Designing a minibinder against a Burkholderiales response regulator

An exposed valine, set among hydrophobic and charged neighbours on a helix, marked the binding site on this Burkholderiales response regulator.

Target sequence, possibly one domain of the protein: MLRVVIIDGNAISRALLHTVLTEGGHQVIGDSNTSPSNVAKMIGLDPQLVCVDVAYADDGWALVDEIRTALPKAIICMVSGKFEAATIEEGATKHGVHGFIAKPFKGATVMAIIRNAILKVVRKQQAKLDTQDAANGENAGEAPESGAEGDAGQ

Starting 76-residue binder: SNVTADDVEEQAWLAEAIFGIDKDVILDFLRRNLDSDGSDAEVLAELFSEGGRSGFSEDELEVFSTLRRKYRRYAA

The binder met the target mainly through its first and fourth helices, and both touched that valine, Val122. All structures and effects described here were computed, not measured in experiments. Each step mutated the template, the best binder so far, and was compared with it.

The first step was p.Arg73His, in the fourth helix, where the arginine lay against target Leu129 and formed a salt bridge with Asp133. Predicted binding was essentially unchanged, and the template stayed. The pose shifted and histidine hydrogen-bonded to Asp133, perhaps replacing some of what arginine had supplied.

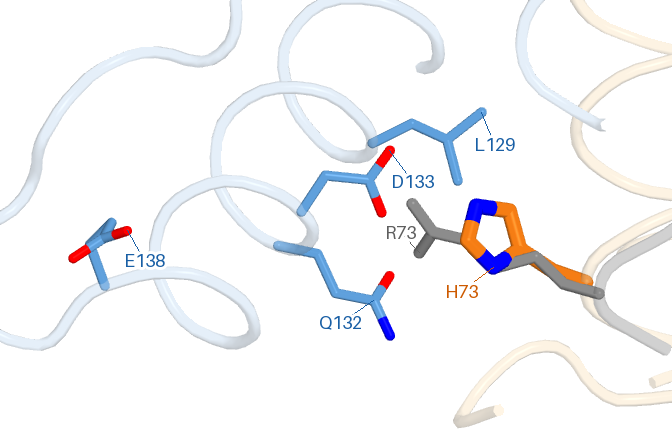
The p.Arg73His site, with the old side chain in gray, the new one in orange and target Leu129, Gln132 and Asp133 in blue. Dashes in these pictures mark polar contacts in a single prediction; the text follows the consensus of the predictions, so the two can differ.

Next came p.Gln11Asp and p.Asp40Tyr. Gln11, in the first helix, rested on target Gln125, while Asp40, in the third, grazed the terminal Gln154. The pair was predicted to impair binding severely and was dropped. No reliable pose emerged, and neither mutation could be singled out.

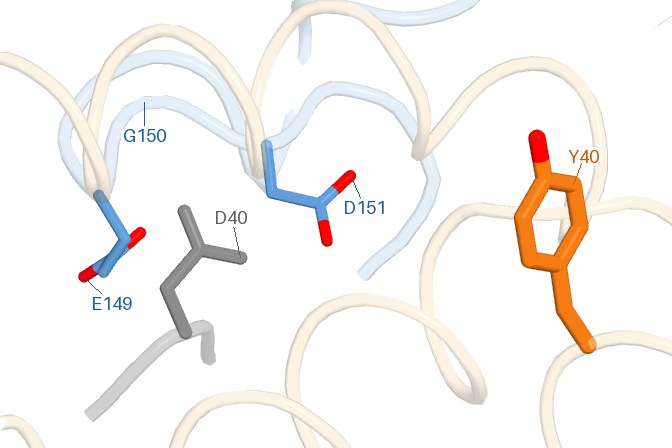
The p.Asp40Tyr variant overlaid on the template pose, near target Glu149, Gly150 and Asp151.

The third step combined p.Glu10Asp, p.Gln11Lys, p.Asp40Glu and p.Arg73Met. The original residues touched target Lys73, Gln125, Gln154 (faintly) and the Leu129/Asp133 pair, respectively. The model found this variant far less likely to bind, and it was discarded. Methionine could not form a salt bridge, but without a trustworthy pose the cause remained open.

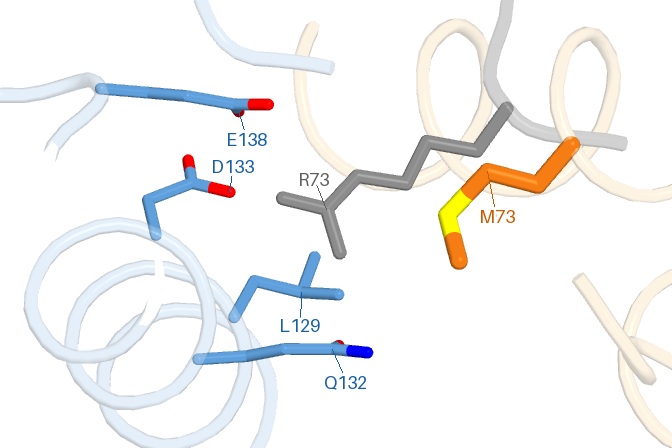
The p.Arg73Met site with target Leu129, Gln132 and Asp133.

The mutations p.Glu16Leu and p.Asp40Lys replaced acids that only brushed target Met1 and Gln154. They were expected to reduce affinity sharply and were not kept. The binder could not be placed with confidence, and such marginal contacts did not explain the loss.

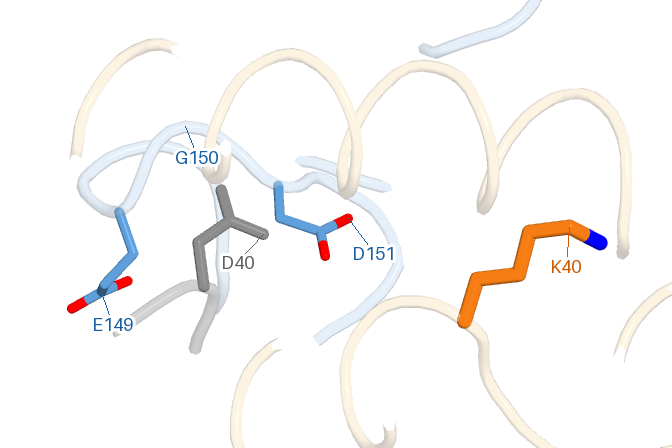
The p.Asp40Lys variant overlaid on the template pose, near target Glu149, Gly150 and Asp151.

The fifth step was p.Arg69Ser. This fourth-helix arginine engaged target Leu129 through packing and a backbone hydrogen bond, and formed salt bridges with Asp130 and Asp133. Serine was predicted to weaken binding, so arginine stayed. The pose became uncertain, probably because a short, neutral side chain could neither cover the leucine nor pair with the acids.

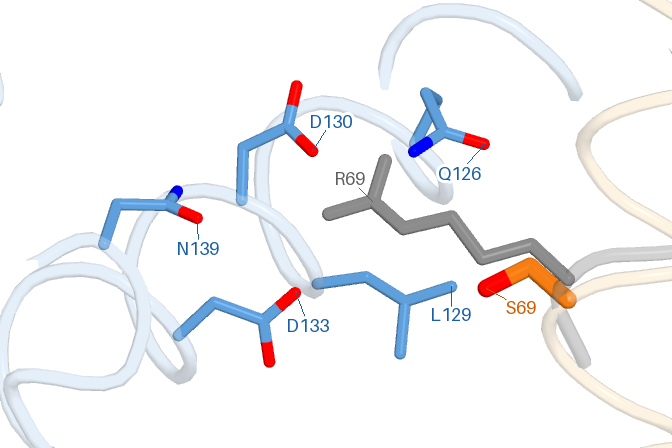
The p.Arg69Ser site with target Leu129, Asp130 and Asp133.

In the first helix, p.Leu14Phe was paired with p.Glu16Arg. Leu14 sat against target Ile118, Val121 and Val122, and Glu16 skimmed Met1. By the model, the variant was less likely to bind, and it was set aside. No dependable pose resulted. The ring may have crowded the hydrophobic patch, though the charge reversal could also have mattered.

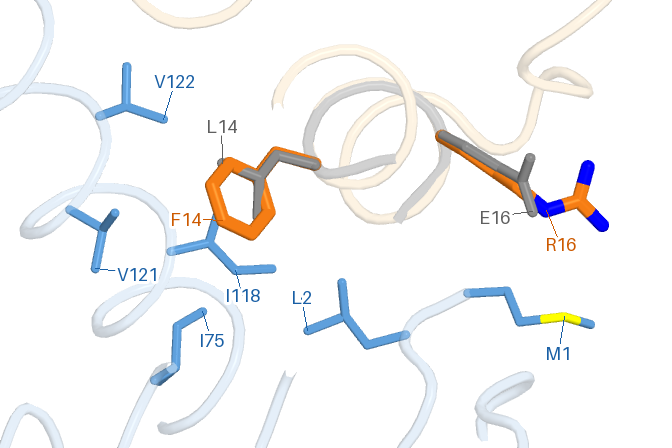
The p.Leu14Phe and p.Glu16Arg sites with target Met1, Ile118, Val121 and Val122.

The seventh step joined p.Gln11His, at the residue touching target Gln125, with p.Ser49Ala, at a third-helix position lacking steady contact. The pair was predicted to improve binding and became the template. His11 lay against target Val122, and binder Asp7 gained a salt bridge to target Lys73. Ala49 remained out of contact, although alanine may have steadied its helix, so credit could not be divided.

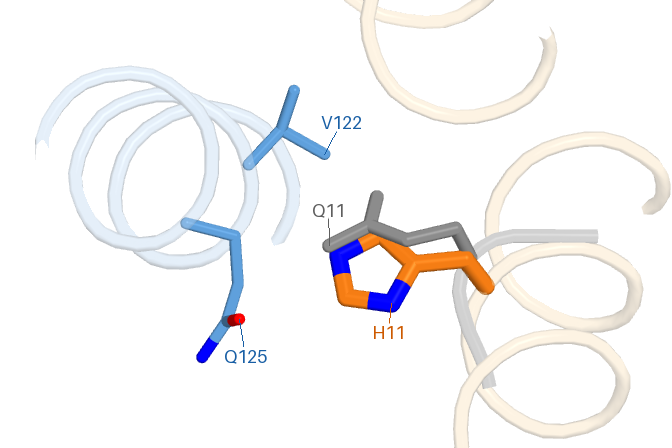
The p.Gln11His site with target Val122 and Gln125.

Then came p.Ala41Met and p.Thr66Asp. Ala41 had no lasting target contact, whereas Thr66, in the fourth helix, nestled against target Val122, Gln125 and Gln126. A large drop in expected affinity ruled the pair out. No credible pose was found. Burying a charge beside valine was a plausible cost, but the aspartate was not tested alone.

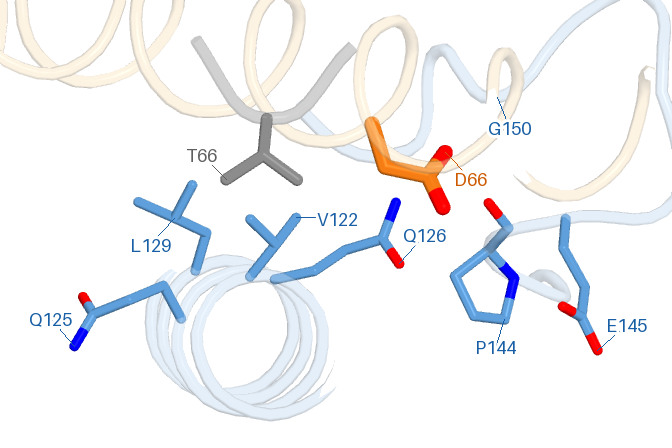
The p.Thr66Asp variant overlaid on the template pose, with target Val122, Gln125 and Gln126.

The ninth step brought together p.Ile18Asp, p.Ser39Thr, p.Glu62Asp and p.Arg69Lys. Ile18 leaned on target Arg115 and Ile118, and loop residue Ser39 made no steady contact. Glu62 paired with target Arg123, and Arg69 held Leu129, Asp130 and Asp133. The set was predicted to weaken binding greatly and was rejected. The pose was unresolved; a charge at a hydrophobic contact and shorter salt-bridge partners were both possible causes.

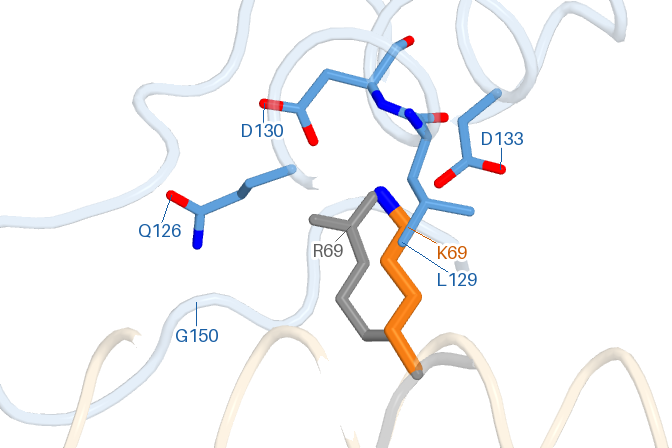
The p.Arg69Lys variant overlaid on the template pose, with target Leu129, Asp130 and Asp133.

The single mutation p.Thr66Val returned to the threonine facing target Val122, Gln125 and Gln126. It was predicted to strengthen binding greatly and entered the template. Valine packed against Val122 and Gln126. Swapping a hydroxyl for a methyl preserved the branched shape and probably suited a nonpolar spot, consistent with the earlier aspartate result.

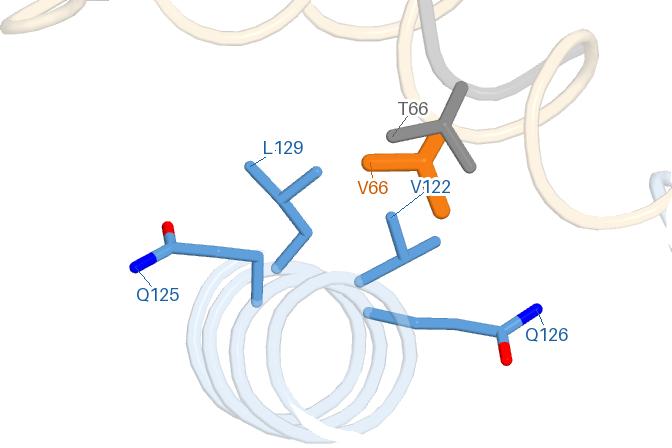
The p.Thr66Val site with target Val122, Gln125 and Gln126.

The eleventh step, p.Trp13Ser, changed a first-helix residue resting on target Gln48. It was expected to reduce affinity, and the template was retained. Serine hydrogen-bonded to Gln48 and binder Arg73 gained contact with target Leu129, but these apparently did not repay the loss of the broad ring.

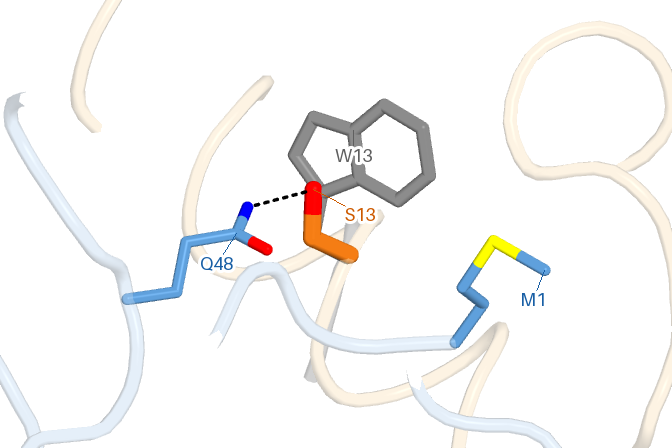
The p.Trp13Ser site with target Met1 and Gln48.

Next, p.Trp13Phe accompanied p.Glu58Met, p.Asp59Tyr and p.Glu62Tyr in the fourth helix. Trp13 touched target Gln48, and Glu58 had no regular partner. Asp59 and Glu62 formed salt bridges with target Arg123, with Asp59 also touching Leu119. The model judged the variant much less likely to bind, and it was abandoned. Phe13 kept Gln48, Tyr59 met Arg115 and Leu119, and Tyr62 spread across Leu119, Val122, Arg123 and Gln126. The added packing probably could not offset the lost salt bridges, which included the one from binder Asp7 to target Lys73.

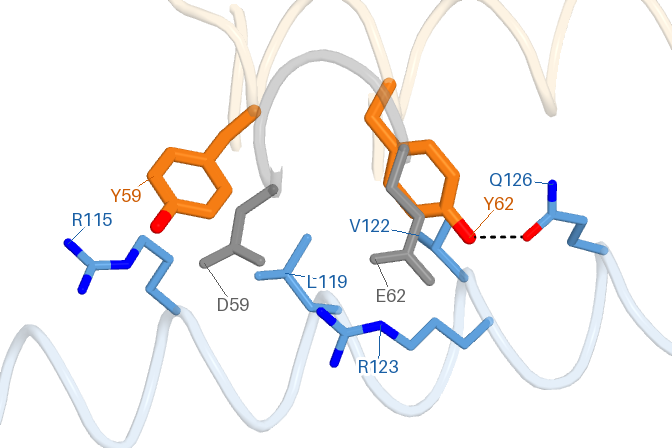
The p.Glu62Tyr and p.Asp59Tyr sites with target Arg115, Leu119, Val122, Arg123 and Gln126.

The thirteenth step combined p.Glu10Phe, p.Trp13Ser, p.Asp22Pro and p.Lys70Leu. Glu10 touched target Lys73, Trp13 touched Gln48, and loop residue Asp22 had no stable contact. Lys70 lay along target Gln125 and Leu129, hydrogen-bonding to the glutamine. The combination was expected to enhance affinity and became the template. Phe10 covered Gln48 and Val121, Ser13 hydrogen-bonded to Gln48, Leu70 kept the lysine's packing, and Pro22 stayed clear. Since serine alone had been unfavorable, the new ring may have compensated for the tryptophan, though no mutation could claim the gain.

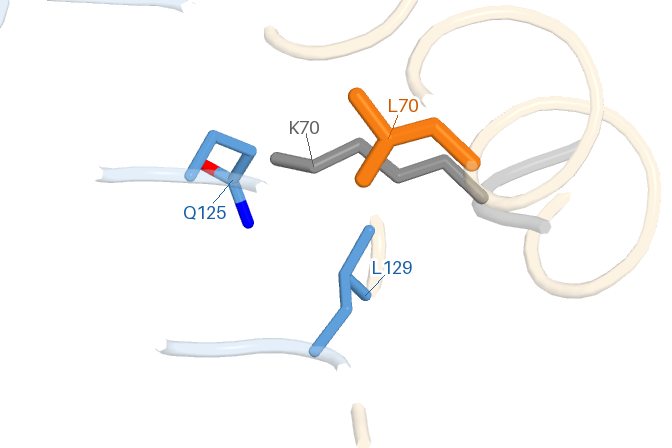
The p.Lys70Leu site with target Gln125 and Leu129.

With p.Ala17Arg and p.Glu60Asp, the changes fell on fringe contacts: Ala17 grazed target Met1, His26 and Ile118, and Glu60 grazed Arg115. Expected affinity hardly moved, so the template stood. Arg17 reached His26, Ile118 and the Gly24 backbone, while Asp60 lost touch and binder Asp59 paired with Arg115. The extra contacts brought no evident net benefit.

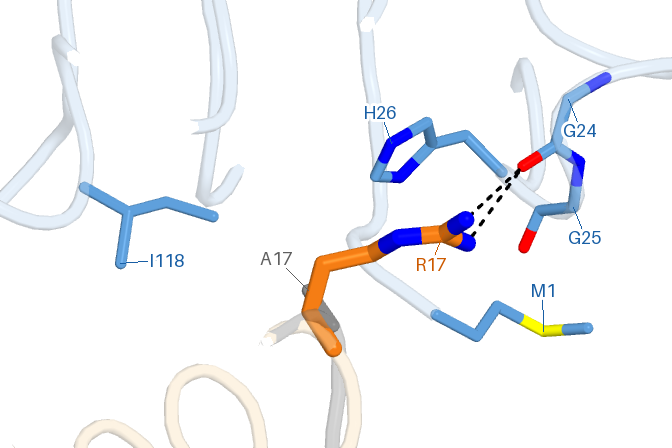
The p.Ala17Arg site with target Gly24, His26 and Ile118.

The mutation p.Gly55Arg altered a loop residue with no persistent target contact. The model rated binding about as likely as before, and glycine was kept. Arginine found no partner either, which probably explained the indifference.

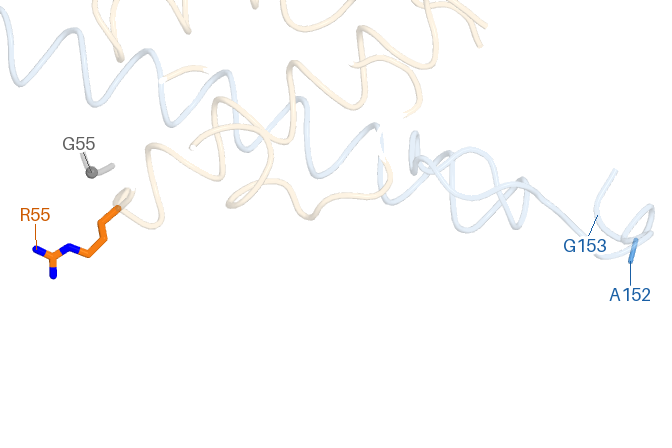
The p.Gly55Arg site near target Ala152 and Gly153.

The sixteenth step paired p.Leu14Pro with p.Glu60Trp. Leu14 rested on target Ile118, and Glu60 lightly met Arg115. The pair was predicted to impair binding heavily and was not adopted. The pose shifted, Pro14 touched target Leu2, and Trp60 made no steady contact. Binder Phe10 lost Val121 and Ile18 lost Arg115. Proline may have distorted the first helix, although its effect was not isolated.

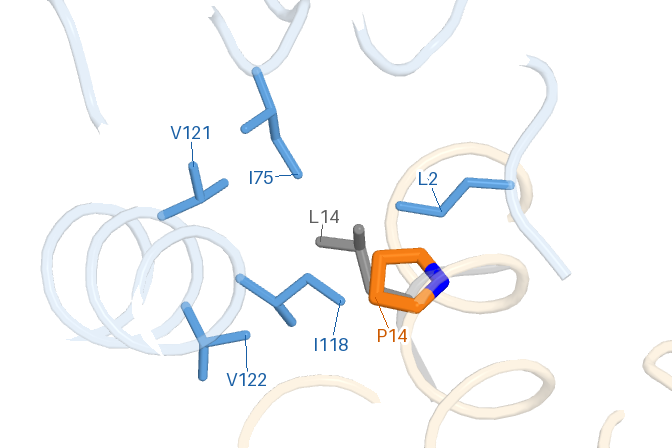
The p.Leu14Pro site with target Leu2, Ile118, Val121 and Val122.

The best design came from the thirteenth step and carried p.Glu10Phe, p.Gln11His, p.Trp13Ser, p.Asp22Pro, p.Ser49Ala, p.Thr66Val and p.Lys70Leu. Its interface was confidently modelled, and it was predicted to bind far better than the starting binder.

Final sequence: SNVTADDVEFHASLAEAIFGIPKDVILDFLRRNLDSDGSDAEVLAELFAEGGRSGFSEDELEVFSVLRRLYRRYAA

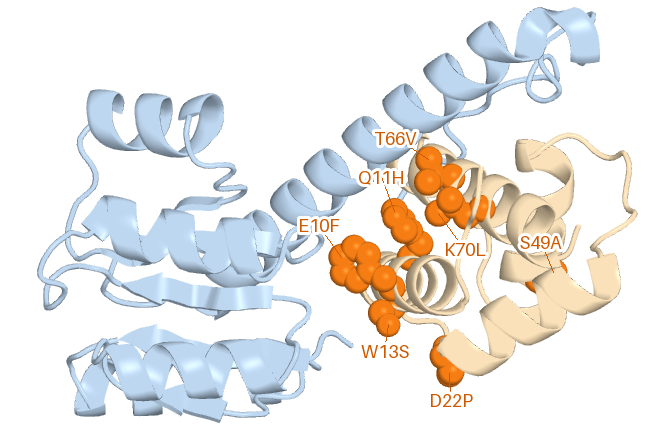
The final complex, with the target in pale blue, the binder in pale orange and the mutated side chains as orange spheres.

Overall, the predictions favored a nonpolar centre with complementary charges around it. The clearest preference was for valine at binder position 66, against target Val122 and alongside binder Val63. Aliphatic Leu14 and Ile18 covered target Ile118, while Phe10, His11 and Leu70, each supported only in combination, extended the packing over target Val121, Gln125 and Leu129. At the edges, the favored design placed Arg69 opposite target Asp130 and Asp133, acids at 59 and 62 opposite Arg123, and Asp7 opposite Lys73. Binder position 73 also tolerated histidine.

The predictions argued against serine at binder position 69, and against shrinking Trp13 to serine on its own. With less certainty, since they came in groups, they also disfavored aspartate at 18 or 66, proline or phenylalanine at 14, and tyrosines in place of the acids at 59 and 62.